Side-chain changes in an antibody Fv against a DUF3301 protein

Our starting design is an antibody Fv with no reliably predicted way of sitting on its target, a DUF3301 domain-containing protein from Oceanospirillaceae. Every structure and binding outcome here is computed, not measured in a laboratory.

The target: MYLTLTDLLWWFLIALLGYSWWHGRGLKDAALRAVRKYCDSQDVQLLDESLVLSGIKPGRGDDGRLCLKRHYRFEFSSTGDERYPGTVEMVGRRIRRITLDTHRMPD

The starting design: VH: EVQLQQSGAELVKPGASVKLSCTSSGFTFTNNVMQWVKQRPEEGLEWIGRINTNNGNTKYDPKFQGKATITVDTSSNTAYLQLNSLTSEDTALYYCTREVYGDYFYKGYWGQGTLVTVSA VL: DIQMTQSPASLSASVGETVTITCRASGNVNDDVSWFQQKQGKSPQLLVYSADNLADGVPSRFSGSGSGTQYSLKINSLQPEDFGTYYCQHSYKGLSTFGGGTKLEIK

In silico complex, binder last:
Amino acid sequence: MYLTLTDLLWWFLIALLGYSWWHGRGLKDAALRAVRKYCDSQDVQLLDESLVLSGIKPGRGDDGRLCLKRHYRFEFSSTGDERYPGTVEMVGRRIRRITLDTHRMPD
Amino acid sequence: EVQLQQSGAELVKPGASVKLSCTSSGFTFTNNVMQWVKQRPEEGLEWIGRINTNNGNTKYDPKFQGKATITVDTSSNTAYLQLNSLTSEDTALYYCTREVYGDYFYKGYWGQGTLVTVSA
Amino acid sequence: DIQMTQSPASLSASVGETVTITCRASGNVNDDVSWFQQKQGKSPQLLVYSADNLADGVPSRFSGSGSGTQYSLKINSLQPEDFGTYYCQHSYKGLSTFGGGTKLEIK
């Protein structure tokens, strides 16, 4: 019995995906807390209390260390019946930017 | 570099009003929440209130309701704190600060503080 | 109206020791707790946001933890520059309260 190079690559890929999934759960929770606070502070309502991962790419943090940049999408409402998109960018474990798309504010 | 620059020290008499200012450099006030914090000499921090710079909505600690009024002029990137009916208990250092959401674009910045002294 | 009870009120420790400062909220603050350091004659400086996220430029010997109503700031391997006063702050539903402060003195 022996392992081919393809078998080793598959096992390595599976391990990377498992690690990424496990690590990403904690980051998503941290991002959700920050987004909820930001929406509350901007007098808008975070809808569905959820984030959808929209992108992962390698990059460098402010200290120059290699890390993953994660983008999540969410939706919020300012008027109660309209849905507007928003995004949050994480660099490693840090929240870099929360962006609300153009939206109407109630009078 | 990002800074919050506050107005100079004030010496006022009891019963008067005072208006403090806080001007940002390095960022605009849009999409921000600005807060005001009181610190009496040798004492801790007390939160006064906040203002949403997009819509002008304010929230205050009940202790400061009616005492403090927070406003903003986004065209000049300046937030204001007005204190009414001053008493000796209002003698304190007043800070402006930006609400914290993250460490890159939403890093908390504090002004240098404005000393208000209420003396007969 | 949510109050933050911070303990201890003062603390003396030697360089190299590990210290822990706690804050208890009178209600659930949704992990929206920040920690600040104030050195004599200076403005407060952010250490931790969202309970456990370290602010940019803060040494890794600082860490935050907690959930629900109990939150902690831990300083490992205390350094001479760490003396000063520490405050916790909640920001929940647009209202905020500071803890009473902890004065950290180096023996």
């Amino acid at each position: 019995m022996y392992l081919t190079l393809t078998d080793l690559l598959w096992w390595f890929l599976i391990a990377l995906l498992g690690y990424s999934w496990w690590h990403g759960r904690g980051l998503k929770d941290a991002a959700l807390r920050a987004v909820r606070k930001y929406c509350d502070s901007q007098d808008v309502q975070l809808l569905d209390e959820s984030l959808v991962l929209s992108g992962i790419k390698p990059g460098r943090g402010d200290d120059g260390r290699l890390c993953l940049k994660r983008h999540y999408r969410f939706e919020f409402s300012s008027t109660g019946d309209e849905r507007y998109p928003g995004t949050v960018e994480m660099v490693g474990r840090r929240i870099r930017r929360i962006t609300l798309d153009t939206h109407r504010m109630p009078d | 570099e990002v800074q919050l620059q506050q107005s100079g020290a004030e010496l006022v008499k009891p019963g008067a009003s005072v208006k403090l200012s806080c001007t940002s450099s390095g960022f605009t006030f849009t999409n921000n929440v600005m807060q005001w914090v009181k610190q009496r000499p040798e004492e801790g921090l007390e939160w006064i209130g906040r203002i949403n710079t997009n819509n002008g909505n304010t929230k205050y600690d009940p202790k400061f309701q009616g005492k403090a009024t927070i406003t903003v002029d986004t065209s000049s990137n300046t937030a204001y704190l007005q204190l009414n009916s001053l008493t000796s208990e209002d003698t304190a250092l007043y800070y402006c600060t930006r609400e914290v959401y993250g460490d890159y674009f939403y890093k908390g910045y504090w002004g240098q503080g404005t000393l208000v002294t209420v003396s007969a | 109206d949510i109050q933050m009870t911070q303990s201890p009120a003062s603390l003396s420790a030697s360089v190299g020791e590990t210290v822990t400062i706690t804050c208890r909220a009178s209600g659930n603050v949704n992990d929206d707790v920040s920690w600040f350091q104030q050195k004599q004659g200076k403005s407060p400086q952010l250490l931790v946001y969202s309970a456990d996220n370290l602010a940019d430029g803060v040494p890794s010997r600082f860490s935050g933890s907690g959930s629900g109503t109990q939150y902690s700031l831990k300083i490992n391997s205390l350094q001479p520059e760490d003396f000063g006063t520490y405050y916790c702050q909640h920001s929940y539903k647009g209202l905020s309260t500071f803890g009473g402060g902890t004065k950290l003195e180096i023996k």

Residues are numbered sequentially along each chain, not by an antibody scheme. Each variant is made from the parent, the best design so far, and its changes carry forward only if it does better.

1. We begin with heavy-chain F105->Y + light-chain N53->L, where neither old residue has dependable contacts. Does the pair help or harm binding? It helps, by prediction, and becomes the parent. A pose emerges, with Y105 against target D62, V91, R94, I95 and R96, and L53 on the target's helical A30 and A34. Leucine plausibly suits those alanines, and tyrosine a mixed polar and nonpolar surface, but neither change can take sole credit.

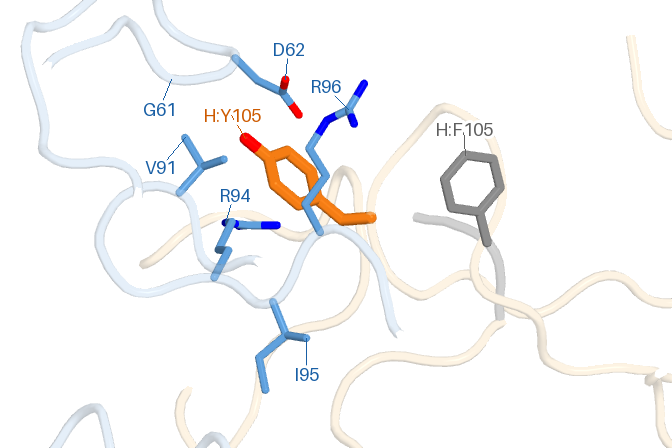
Heavy-chain F105->Y, with the old binder laid onto the new pose, shows the old side chain in gray, the new in orange, and target G61, D62, V91, R94, I95 and R96 in blue. Here and below, any dashes link polar atoms that lie close in one sampled model; the text follows the consensus of the predictions, so the two can differ.

2. Light-chain A51 has no steady contact, and light-chain D56 lies near the similarly charged target D62. Would you expect A51->N + D56->E to destabilise the complex? No, it is likely stabilised, and we keep both. N51 grazes target R33 and E56 still faces D62, which explains little. The benefit may be indirect: heavy-chain Y106 and light-chain Y49 gain hydrogen bonds to the backbone of target I95, although some packing and a salt bridge are lost.

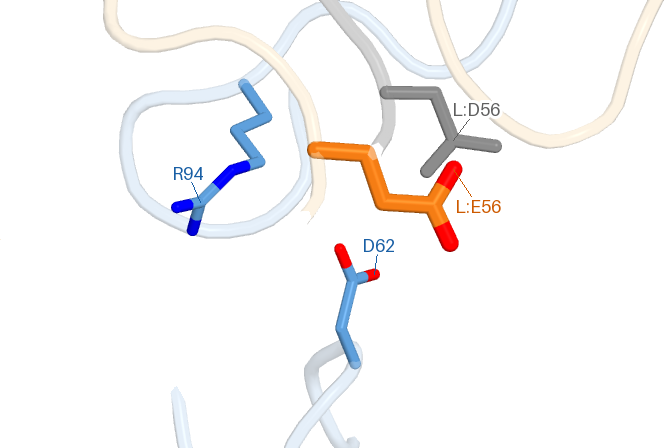
Light-chain D56->E is shown beside target D62 and R94.

3. Heavy-chain N32 only brushes target Q42. Before we order N32->D, does it hurt binding? No, it is actually predicted to help, and joins the parent. D32 touches just as lightly, but the backbones of heavy-chain N31 and Y101 gain hydrogen bonds to target Q42 and I98, respectively. Aspartate may help position the neighbouring loops.

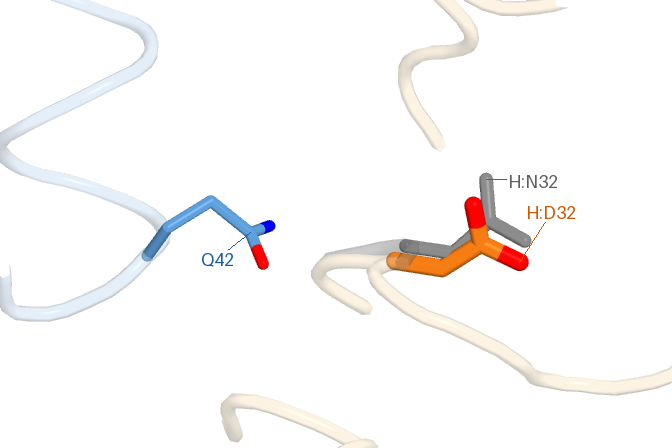
Heavy-chain N32->D is shown beside target Q42.

4. Light-chain K93 makes only glancing contact with target D40. Does K93->N impair binding? Yes, predicted binding is impaired, so lysine stays. N93 also skims D40, and contacts even appear elsewhere, so they do not explain the result. Perhaps a longer-range attraction to the aspartate is lost.

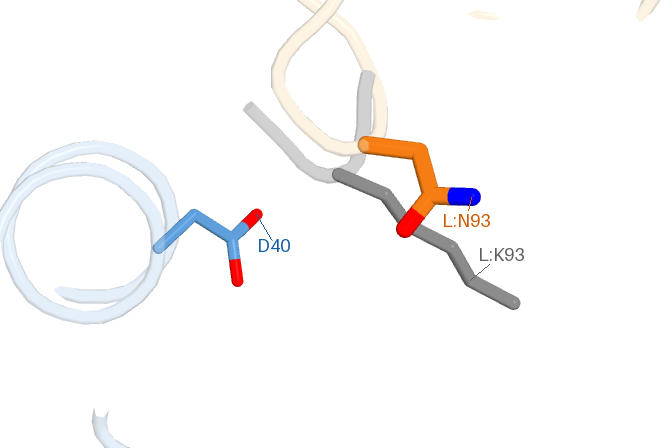
Light-chain K93->N appears with target D40.

5. Heavy-chain Y101 rests on target Y38 and I98 and pairs its backbone with I98, while heavy-chain G108 has no steady contact. What does Y101->H + G108->D do to binding? Modelled binding becomes much weaker. H101 keeps Y38 but loses I98, and D108 finds no partner. Losing I98 is a plausible cause, though this pair alone cannot tell us.

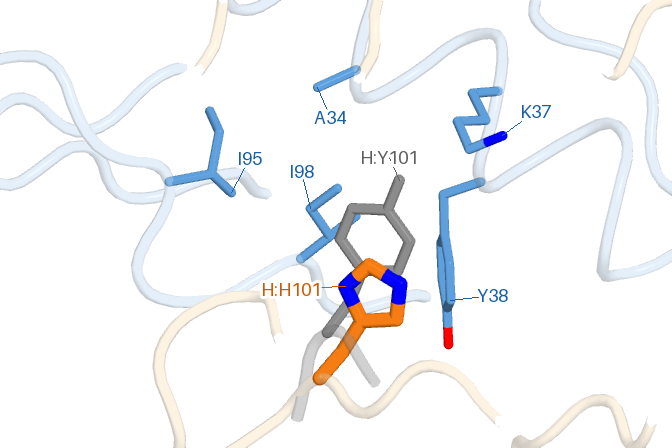
Heavy-chain Y101->H appears among target A34, K37, Y38, I95 and I98.

6. Heavy-chain Y101->K + light-chain N51->V replaces that same tyrosine and an asparagine now lying against target R33. Does this variant bind more tightly than the parent? No, far less tightly, by prediction. V51 still meets R33, but K101 has no steady contact. A flexible, charged side chain probably substitutes poorly for a ring against target Y38 and I98.

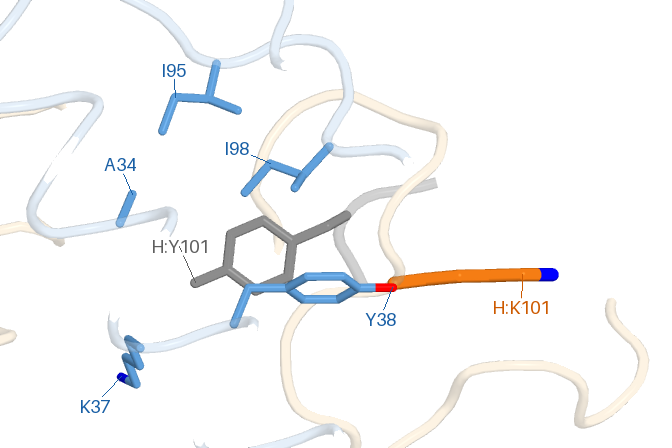
Heavy-chain Y101->K appears among target A34, K37, Y38, I95 and I98.

7. In the current parent, light-chain D32 forms a salt bridge with target K37, and light-chain L53 lies against target A30, R93 and I95. Does D32->E + L53->V help or harm? It greatly harms predicted binding. E32 scarcely meets K37, and V53 loses its contacts. Both changes preserve chemical character, suggesting that length or shape matters at one or both positions.

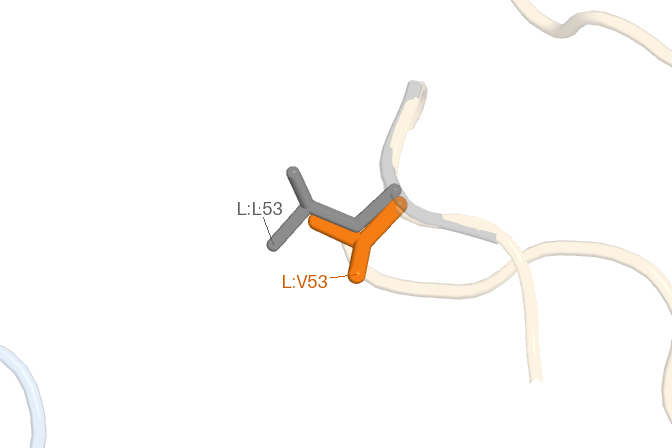
Light-chain L53->V is shown with the old binder laid onto the new pose.

8. Light-chain S91 sits against target K37. Would you expect S91->I to destabilise the complex? Yes, it is likely destabilised, and badly. I91 makes no steady contact, and heavy-chain N52 loses its hydrogen bond to target Q42. A bulky nonpolar group may fit poorly beside the lysine and disturb the wider interface.

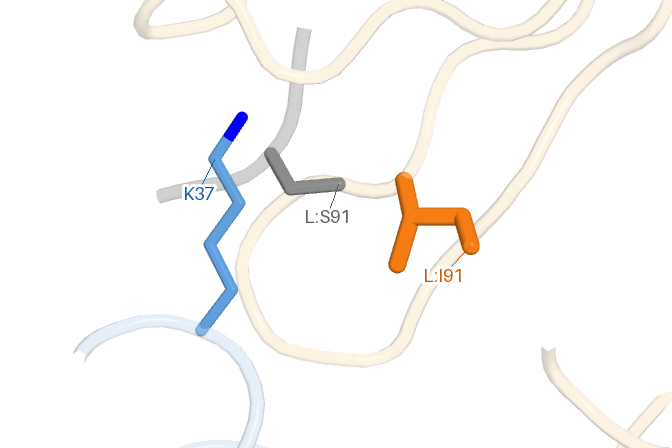
Light-chain S91->I is shown with target K37.

9. Suppose we order heavy-chain Y101->H alone, replacing the ring on target Y38 and I98. Does that hurt? Yes, computed binding suffers severely, even without G108->D. H101 again keeps Y38 and loses I98, while heavy-chain Y106 loses its backbone pairing with target I95. The smaller, more polar ring seems unable to span this patch.

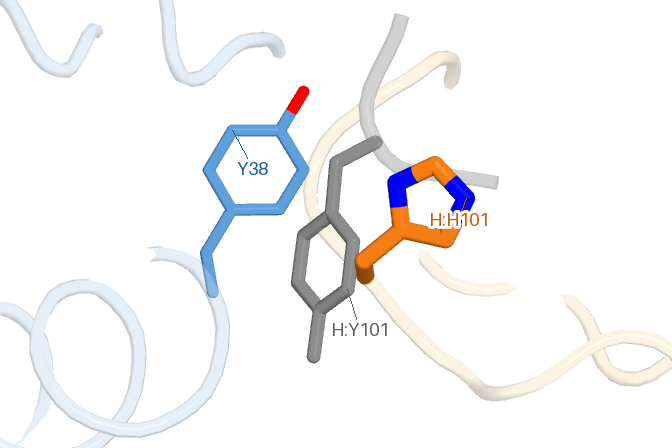
Heavy-chain Y101->H appears beside target Y38, with the old binder laid onto the new pose.

10. Heavy-chain D32 grazes target Q42, and light-chain S34 grazes target K37. Does D32->P + S34->D impair binding? Yes, predicted binding is heavily impaired. P32 settles against Q42 and D34 forms a salt bridge with K37, yet heavy-chain E99 loses its own bridge to K37, and heavy-chain N31 and N52 lose their hydrogen bonds to Q42. The new contacts apparently fail to repay those losses.

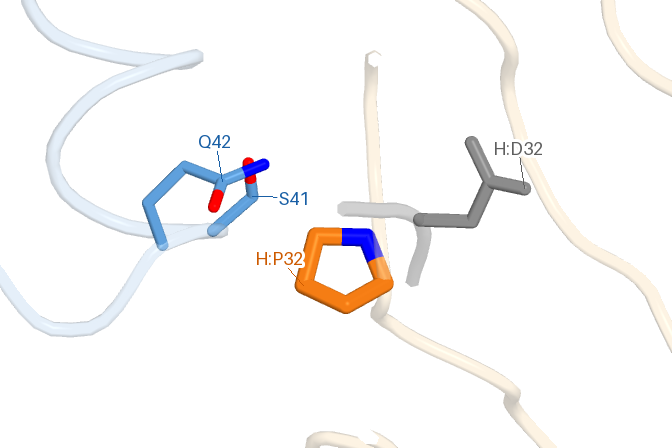
Heavy-chain D32->P appears with target S41 and Q42.

11. What follows from heavy-chain D32->P alone, at that light contact with target Q42? Expected binding again becomes much weaker. P32 presses on Q42, and the same hydrogen bonds and salt bridge disappear, so those losses do not require light-chain S34->D. Proline restricts the backbone and lacks an amide hydrogen, which may distort this loop.

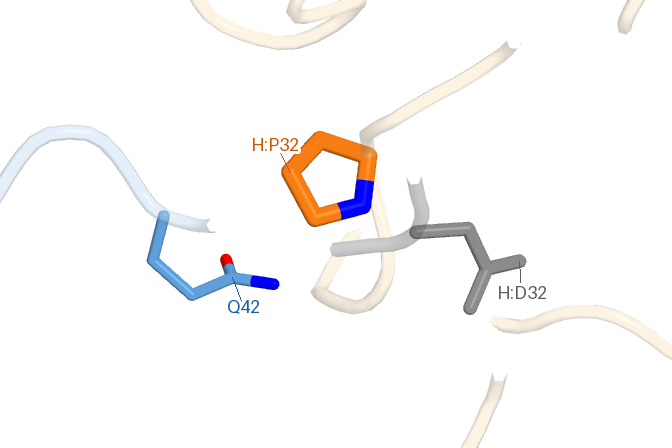
Heavy-chain D32->P is shown beside target Q42.

12. Heavy-chain D32->S + Y105->D replaces the aspartate near target Q42 and the tyrosine covering target D62, V91, R94 and R96. Is binding tighter than the parent's? No, it is modelled as far weaker. Neither new residue holds a contact, and heavy-chain Y101 lets go of target I98. Trading a broad ring for a negative charge near D62 is a likely cost, though serine may contribute.

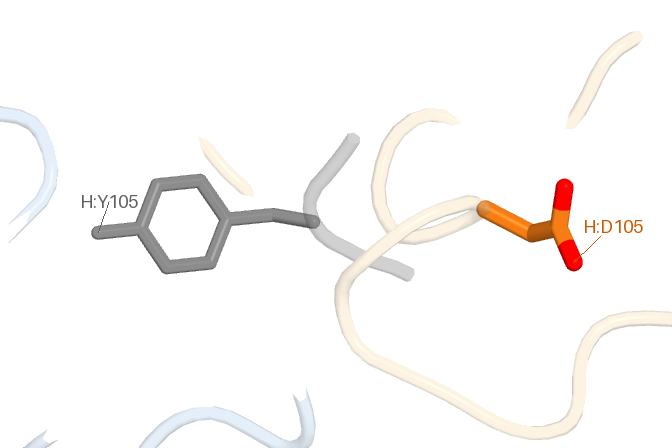
Heavy-chain Y105->D is shown with the old binder laid onto the new pose.

13. Heavy-chain Y101 holds target Y38 and I98, while its neighbour G102 brushes target R96 and R97. Does Y101->S + G102->I help or harm? It harms, the prediction says. S101 only skims the tyrosine's partners and loses the backbone pairing, while I102 touches no more than glycine does. The missing ring probably matters, but the changes are not separated.

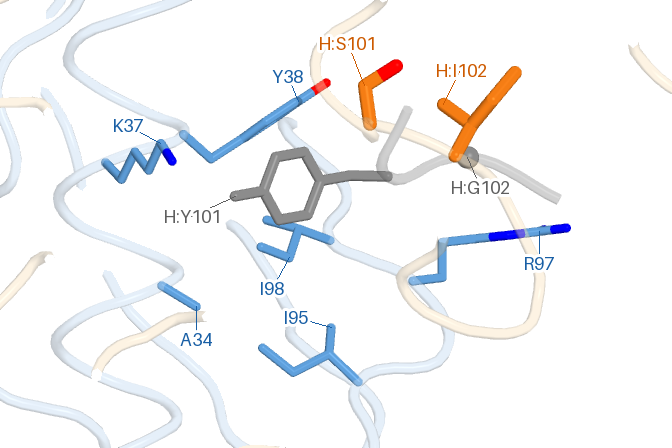
Heavy-chain Y101->S + G102->I appears among target A34, K37, Y38, I95, R97 and I98.

14. The backbone of heavy-chain N31 hydrogen-bonds to target Q42, and light-chain D52 forms salt bridges with target R33 and R93. Would N31->S + D52->G destabilise the complex? Yes, it is likely destabilised. The pose shifts, leaving S31 grazing target S41 and Q42, and G52 grazing R93. Light-chain D31 picks up R33, but heavy-chain R50 loses target D43. Removing the acid between the arginines may drive the shift.

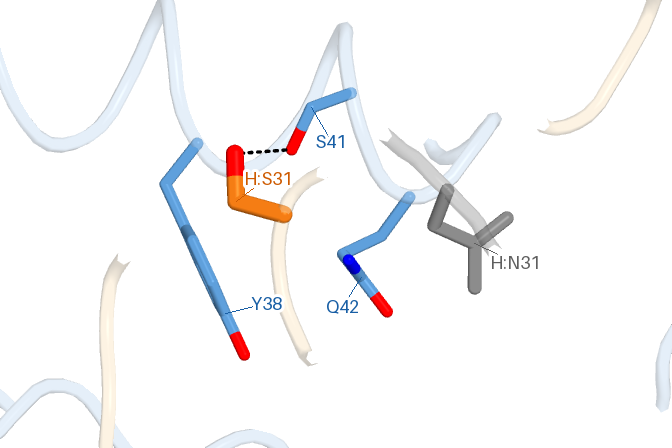
Heavy-chain N31->S appears with target Y38, S41 and Q42, the old binder laid onto the new pose.

15. Heavy-chain R50->I + light-chain S91->L replaces the salt-bridge partner of target D43 and the serine against target K37. Before it goes on the order sheet, does it hurt? Yes, predicted binding suffers greatly. No reliable pose remains, so we cannot read new contacts. Both changes put nonpolar groups where the parent meets charges, and either could be responsible.

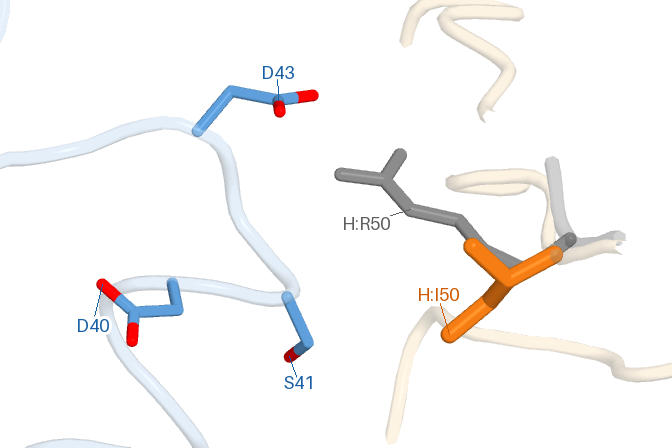
Heavy-chain R50->I appears with target D40, S41 and D43, the variant laid onto the parent's pose.

The best design is therefore variant 3, carrying heavy-chain N32->D + F105->Y and light-chain A51->N + N53->L + D56->E. Its predicted binding is far better than the starting design's, with moderate confidence in the interface.

The final design: VH: EVQLQQSGAELVKPGASVKLSCTSSGFTFTNDVMQWVKQRPEEGLEWIGRINTNNGNTKYDPKFQGKATITVDTSSNTAYLQLNSLTSEDTALYYCTREVYGDYYYKGYWGQGTLVTVSA VL: DIQMTQSPASLSASVGETVTITCRASGNVNDDVSWFQQKQGKSPQLLVYSNDLLAEGVPSRFSGSGSGTQYSLKINSLQPEDFGTYYCQHSYKGLSTFGGGTKLEIK

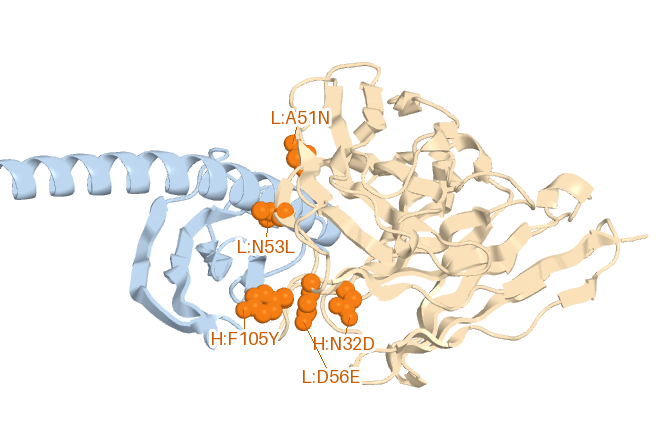
The whole final complex shows the target in pale blue, the binder in pale orange, and side chains that differ from the start as orange spheres.

So what does this target want? Along its strand residues, the predictions favor large aromatic side chains: heavy-chain Y101 reaching from target I98 to the helical Y38, and heavy-chain Y105 over target V91, R94 and R96. Heavy-chain Y106 and light-chain Y49 add hydrogen bonds to the backbone of target I95, and light-chain L53 supplies nonpolar packing against target A30, R93 and I95.

Around the helix, they favor complementary charges and compact polar residues. Heavy-chain E99 and light-chain D32 meet target K37, with the small light-chain S91 alongside. Light-chain D52 pairs with target R33 and R93, and heavy-chain R50 and nearby asparagines surround target Q42 and D43. Aspartate at heavy-chain 32 and lysine at light-chain 93 are preferred despite little direct contact.

The clearest things to avoid, each tested alone, are histidine at heavy-chain 101, proline at heavy-chain 32 and isoleucine at light-chain 91. Paired changes also caution against shrinking the packing residues or removing salt-bridge partners, even when new contacts appear elsewhere.